The target is a protein associated with petrobactin-like siderophore synthesis, or possibly one domain of such a protein. Its site is a largely helical surface of aliphatic side chains, bordered by loops and several acidic residues. The binder is a nanobody of 121 residues. No experiment stands behind the structures or binding outcomes described here; all are predictions.

Target sequence: MTEEKAITLLYDILEKHLNLPAIDAFHKEARLNEDLCMDSVMILQLILHLEVDYGIEVPDDELAPNDFYTVSSLAQFISSVTKQSSIGDML

Starting nanobody: QVQLVESGGGVVQPGRSLRLSCAASGFTSRRVVMGWYRQAPGKQRELVASILIFIDMTNYADSVKGRFTISRDNSKNTMYLQMNSLKPEDTAVYYCAKWGEESPTVEIDYWGQGTQVTVSS

Folding the sequences together gives this model.
């Protein structure tokens, strides 16, 4: 999926599934911890929702702390892993 | 079965340091949040620090930022809390905790027995 679609997906998870109190601060440069007030538990919940509800497999060995810095960095990671999966499915 | 065993508590003077250990067993998943809670007499249990294991993402209560450090030993299934510049208000029973990793609700599902930390002159 595109980065723009990944950003929309992230908004939906945070609003609907996590009921994020700071959702009004959501934008692509928002820092997940500092601006959206997400902690370690919320990050784990987000990852589980990606896999369980959307079928987006998040490989443990491809994750780095920098992927969780901003909405944009996480959306770029999601775009990257879903493009790889989509290519594999076609072949 | 999951087991969490705390150690390293004790009585120290203000400004000193302690290192708590939490020996964990009964799980192998890296998709785990572990952490430290503390409970002072007559108070509610409060989160001190947590770590999301597979990316080493840490969070701290404001009252301990810059003084406490949570870490994990990759060769052991052991989590640590390094407590520096201890204050009398840090006096509490410290509990190791593990959050569940199978459900998106992600709730604490295991507690240790606790270790007493007393900071007094």
């Amino acid at each position: 999926m595109t980065e723009e679609k990944a950003i929309t997906l992230l908004y939906d998870i945070l609003e609907k599934h996590l009921n994020l109190p700071a959702i009004d601060a959501f934008h692509k440069e928002a820092r997940l911890n500092e601006d959206l007030c997400m902690d370690s538990v919320m990050i784990l919940q987000l990852i589980l929702h990606l896999e369980v509800d959307y079928g987006i497999e998040v490989p443990d060995d491809e994750l780095a702390p920098n992927d969780f810095y901003t909405v944009s960095s996480l959306a770029q990671f999601i775009s990257s892993v879903t493009k790889q999966s989509s290519i594999g499915d076609m072949l | 079965q999951v087991q969490l065993v705390e150690s390293g508590g004790g009585v120290v003077q203000p400004g000193r340091s302690l290192r708590l250990s939490c020996a964990a067993s009964g799980f192998t998943s890296r998709r785990v949040v572990m952490g430290w809670y503390r409970q002072a007499p007559g108070k509610q249990r409060e989160l001190v620090a947590s770590i999301l294991i597979f990316i080493d993402m840490t969070n701290y209560a404001d009252s301990v930022k810059g003084r406490f450090t949570i870490s994990r030993d990759n060769s052991k299934n052991t989590m640590y809390l390094q407590m520096n510049s201890l204050k009398p208000e840090d006096t509490a029973v410290y509990y190791c905790a593990k959050w569940g990793e199978e459900s998106p609700t992600v709730e604490i599902d295991y507690w240790g027995q606790g270790t007493q930390v007393t900071v007094s002159s």

At the start, the binder's CDR2 lays Leu52, Phe54, Ile55 and Met57 across target Ile43, Leu44, Ile47, Leu63 and Phe68. In CDR1, Arg31 forms salt bridges with target Glu51 and Asp60, while CDR3 follows the target helix from Val41 to Val52. Each trial alters the working design, meaning the best variant so far, and is judged against it.

Trial 1 introduces Met57Trp in CDR2, and one would expect this variant to bind more tightly than the starting nanobody. Methionine rests against target Ile43 and makes a backbone hydrogen bond to Ser40. Tryptophan keeps both contacts, spreads over target Asn33, Asp39, Ser40 and Phe68, and hydrogen-bonds to the Phe68 backbone. Binder Ser50 also gains a hydrogen bond to target Ser40. The broad indole probably covers this surface better than a thin, flexible chain can. Trp57 enters the working design.

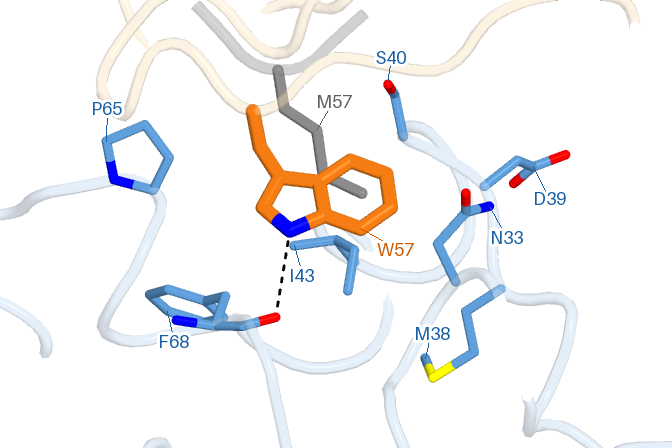
Met57Trp beside target Asn33, Ser40, Ile43 and Phe68, with the old side chain gray, the new one orange and target residues blue. Only one of the repeated predictions is pictured each time, with dashes for its possible hydrogen bonds; the discussion ignores those that don't recur across predictions.

In trial 2, the Asn59Glu variant shows reduced predicted binding. Both side chains lie against target Asp39, but glutamate brings a negative charge close to that carboxylate, and repulsion is the likely cost. Binder Trp57 also loses its packing against target Phe68. Asn59 stays.

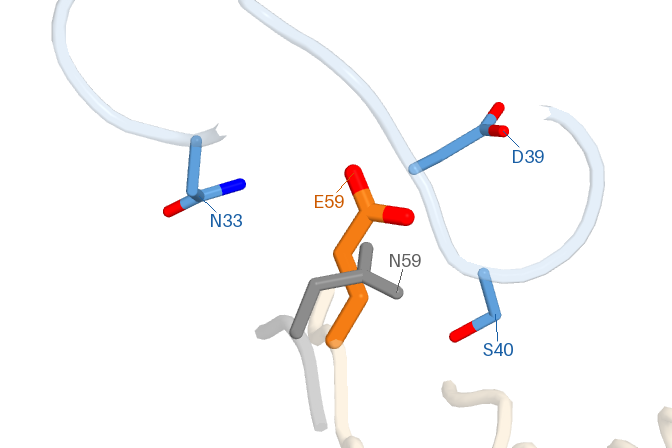
Asn59Glu with target Asn33, Asp39 and Ser40.

Trial 3 concerns Ile55Leu+Ser103Gly, and modelled binding improves. In CDR2, Ile55 touches target Leu63 and Phe68, whereas leucine keeps only Phe68. In CDR3, position 103 merely grazes target Leu48 with either residue. The gains appear elsewhere: binder Leu52 meets target Ser40, and binder Trp57 reaches target Leu32 and hydrogen-bonds to the Met38 backbone. CDR2 may be settling more snugly, but neither substitution can be credited alone. Both are carried forward.

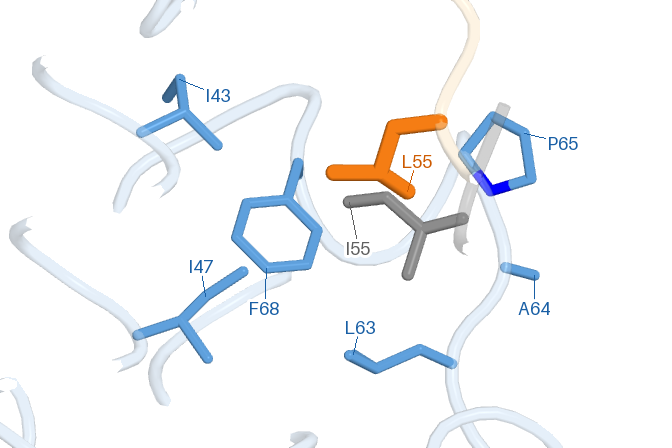
Ile55Leu with target Leu63, Ala64, Pro65 and Phe68.

Carrying Arg31Tyr in trial 4, the binder is predicted to form a weaker interaction than the working design does. Tyrosine preserves arginine's contacts with target Leu44 and Ile47 and its hydrogen bond to the Val58 backbone. However, the salt bridges to target Glu51 and Asp60 give way to a hydrogen bond with Glu51. A neutral hydroxyl seems a poor replacement for a positive charge between carboxylates, and Arg31 is retained.

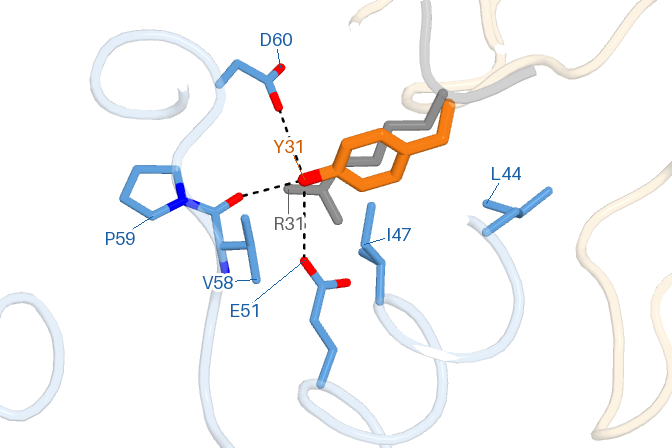
Arg31Tyr with target Leu44, Ile47, Glu51, Val58 and Asp60.

Trial 5 is Trp57Phe, and its computed effect is strongly unfavorable for binding. Phenylalanine lies against target Asn33, Met38, Asp39, Ser40 and Ile43, but no longer reaches Leu32 or Phe68. It also lacks a ring NH, and the hydrogen bond to the target Met38 backbone disappears. Aromatic character alone thus appears insufficient, with the indole's size and donor group both plausible contributors. The working design keeps Trp57.

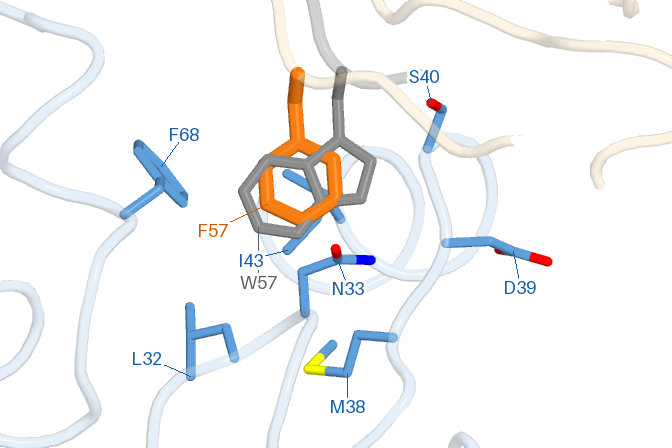
Trp57Phe with target Leu32, Asn33, Met38, Ile43 and Phe68.

With Pro104Thr in trial 6, one would expect tighter binding than with the working design. Proline in this CDR3 position touches target His49 and Val52, and threonine adds Leu48. Nearby, binder Glu101 comes to rest on target Leu44 and Leu48. Removing the constraint of the proline ring may let the loop fit more closely along the helix. Thr104 is adopted.

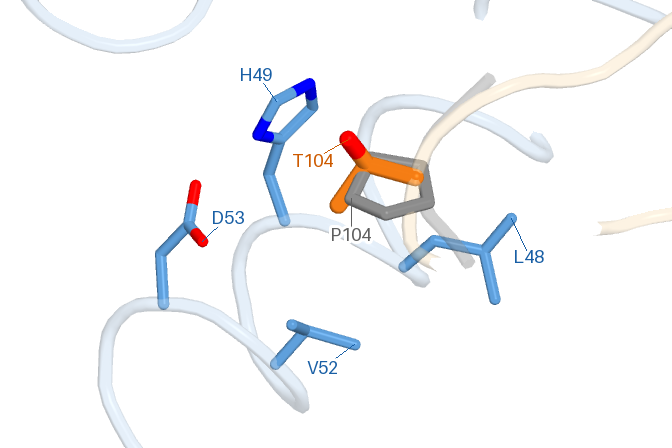
Pro104Thr with target Leu48, His49, Val52 and Asp53.

The Gly103Lys variant of trial 7 shows essentially unchanged binding in the model. Like glycine, lysine only brushes target Leu48 and Val52. A position that accepts either no side chain or a long, charged one probably lies at the margin of the interface. Gly103 remains.

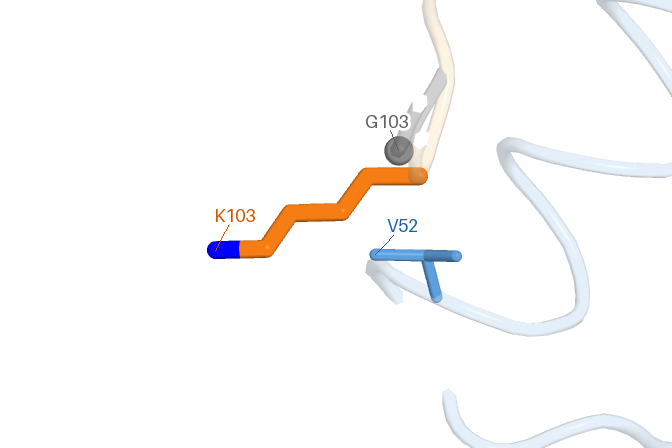
Gly103Lys with target Val52.

Trial 8 examines Phe54Ile in CDR2, and predicted binding improves. Isoleucine gives up the ring's contact with target Ile47 while keeping Asp60 and Leu63. Its neighbor, binder Leu55, now lies against target Leu63, Ala64 and Pro65 as well as Phe68. The smaller residue plausibly lets that leucine seat itself, so the benefit of a substitution may arise at the adjacent position. Ile54 joins the working design.

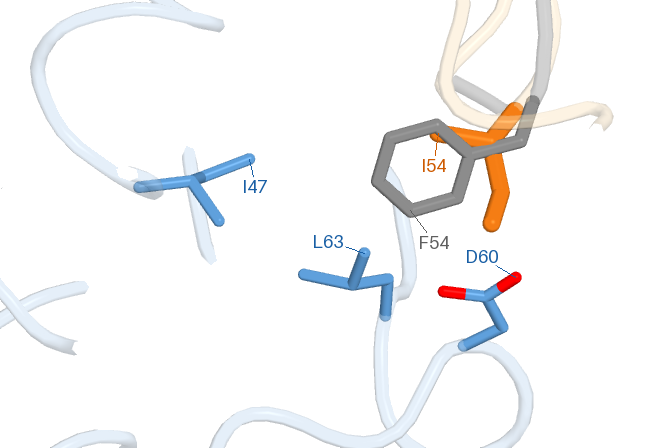
Phe54Ile with target Ile47, Asp60 and Leu63.

Trial 9 places Arg31Tyr in this updated background, and the computed interaction is again weaker. Tyrosine touches and hydrogen-bonds to target Glu51, but arginine's salt bridges and its bond to the target Val58 backbone are gone. Binder Arg30 pairs with target Asp60 instead, apparently without making up the loss. Contacts of binder Val33 with target Val41 and binder Glu101 with target Leu44 also lapse. Arg31 stays.

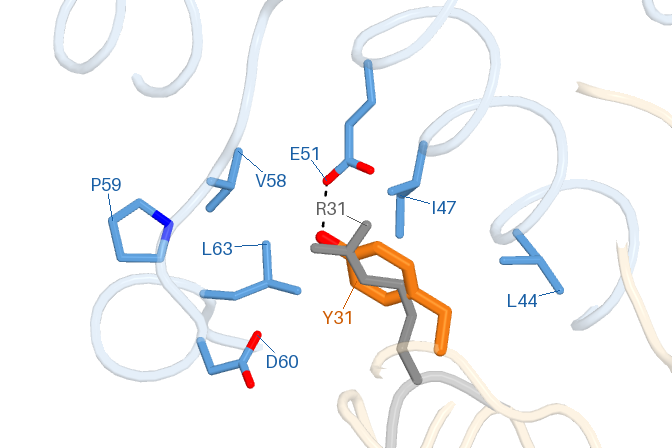
Arg31Tyr with target Glu51, Val58, Asp60 and Leu63.

Trial 10 is Ser50Gly, whose predicted effect on binding is about neutral. Serine hydrogen-bonds to target Ser40, which glycine scarcely touches. The bond seems to be worth little on balance, as is common when both partners could bond to water instead. The working design keeps Ser50.

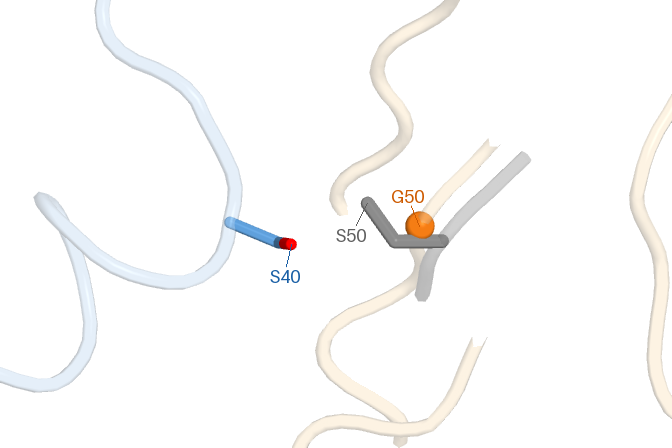
Ser50Gly with target Ser40.

For Arg31Trp, in trial 11, weaker binding is expected. Tryptophan lies across target Leu44, Ile47, Val58, Asp60 and Leu63, yet forms neither the salt bridges nor the backbone hydrogen bond of arginine. Binder Leu52 also loses target Leu44, and binder Leu55 loses target Ala64 and Pro65. Together with the tyrosine variants, this suggests that charge matters more here than aromatic surface. The substitution is set aside.

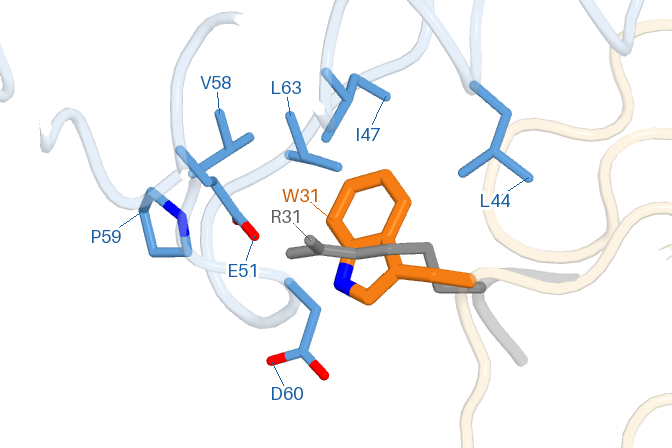
Arg31Trp with target Leu44, Ile47, Glu51, Asp60 and Leu63.

In trial 12, the Asn59Gln variant shows about the same predicted binding as the working design. Glutamine stays against target Asp39 but drops the hydrogen bonds that asparagine makes to the side chain and backbone of target Ser40. Since glutamine is tolerated and the similarly sized glutamate is not, charge is the likelier cause of the result in trial 2, although the backgrounds differ. Asn59 is kept.

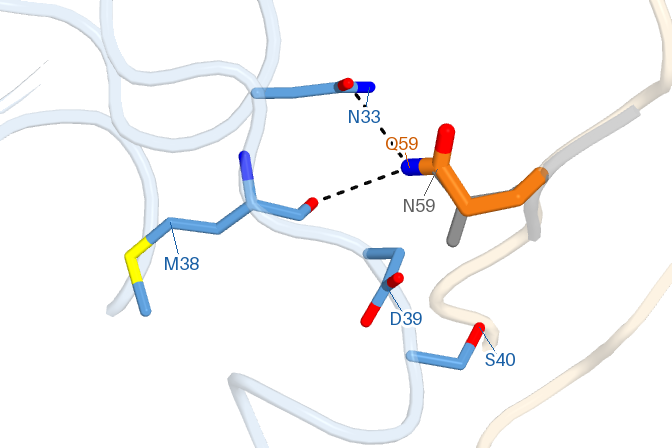
Asn59Gln with target Asn33, Met38, Asp39 and Ser40.

Trial 13 concerns Leu55Tyr, and modelled binding worsens. Tyrosine keeps target Leu63 and Phe68 and adds Ile47, but leaves Ala64 and Pro65. Binder Ile54 loses target Leu63, while binder Ser50 gains a backbone hydrogen bond to target Ser40. The long, flat ring probably fits this patch less well than a branched aliphatic chain and disturbs its neighbor. Leu55 remains.

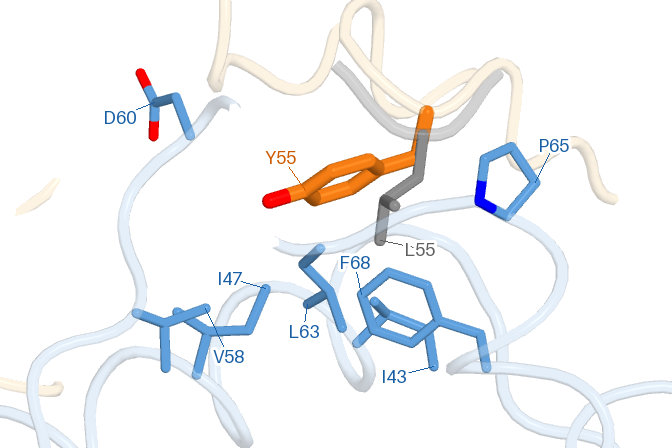
Leu55Tyr with target Ile47, Leu63, Pro65 and Phe68.

Carrying Leu55Ser in trial 14, the binder is predicted to interact far more weakly. Where leucine covers target Leu63, Ala64, Pro65 and Phe68, serine makes only glancing contact. The losses spread: binder Arg31 leaves target Ile47, binder Leu52 leaves target Ser40, and binder Trp57 loses its bond to the target Met38 backbone. A small polar residue presumably leaves the hydrophobic patch uncovered and loosens the surrounding fit. Leucine is retained.

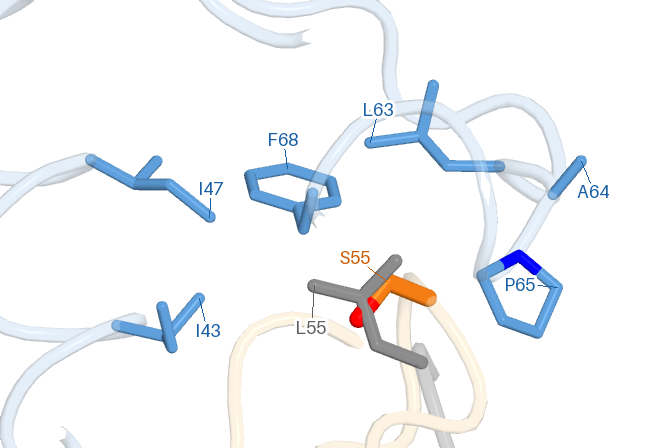
Leu55Ser with target Leu63, Ala64, Pro65 and Phe68.

Trial 15 is Leu52Ser, and the computed effect on binding is strongly unfavorable. Leucine's packing against target Ser40, Ile43 and Leu44 is exchanged for a backbone hydrogen bond to Ser40. Binder Ser50 loses its own bond to that residue. Binder Trp57 gains packing against target Met38 but loses both its hydrogen bond there and its packing against Ser40. The new polar contact seems unable to replace nonpolar burial on the helix, and Leu52 stays.

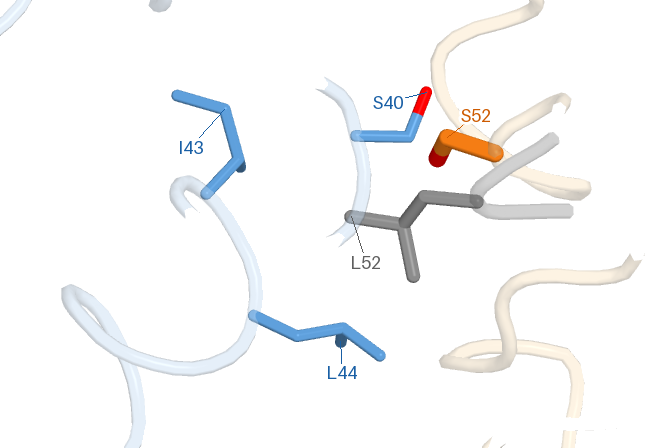
Leu52Ser with target Ser40, Ile43 and Leu44.

One would expect the Glu101Tyr variant of trial 16 to bind about as tightly as the working design. Glutamate lies against target Leu44 and Leu48, tyrosine against Leu48 alone, and binder Arg31 loses contact with target Ile47. The contacts do not explain why these losses carry no clear cost. Glu101 is kept.

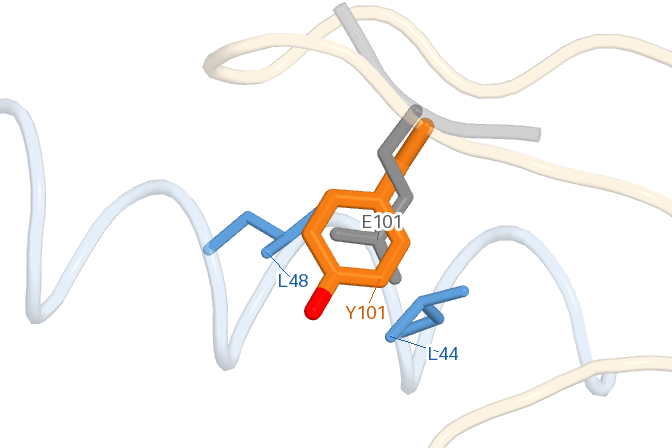
Glu101Tyr with target Leu44 and Leu48.

The best design overall is that of trial 8, which differs from the start by Phe54Ile+Ile55Leu+Met57Trp+Ser103Gly+Pro104Thr. It is predicted to bind far better than the starting nanobody, and its interface is modelled with confidence.

Final nanobody: QVQLVESGGGVVQPGRSLRLSCAASGFTSRRVVMGWYRQAPGKQRELVASILIILDWTNYADSVKGRFTISRDNSKNTMYLQMNSLKPEDTAVYYCAKWGEEGTTVEIDYWGQGTQVTVSS

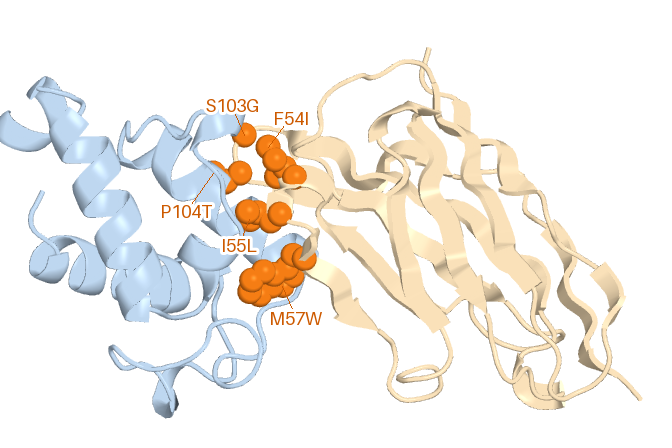
The whole final complex, with the target pale blue, the binder pale orange and the side chains that differ from the start as orange spheres.

Against this target, the predictions favor a hydrophobic CDR2 with closely matched side-chain sizes. Binder position 52 suits leucine over target Ile43 and Leu44, and position 55 suits leucine on the patch formed by target Leu63, Ala64, Pro65 and Phe68, with isoleucine preferred to phenylalanine at binder position 54. Position 57 favors tryptophan, which spans target Leu32 to Phe68 and offers a hydrogen bond to the target backbone. Around this core, they favor binder Arg31 between target Glu51 and Asp60, a neutral amide at binder position 59 beside target Asp39, and threonine over proline at binder position 104.

Binder positions 50, 101 and 103 tolerate the single substitutions tried. The changes to avoid are an aromatic residue in place of Arg31, a negative charge at 59 and tyrosine at 55, and above all serine at 52 or 55 and phenylalanine at 57, which bring the largest predicted losses.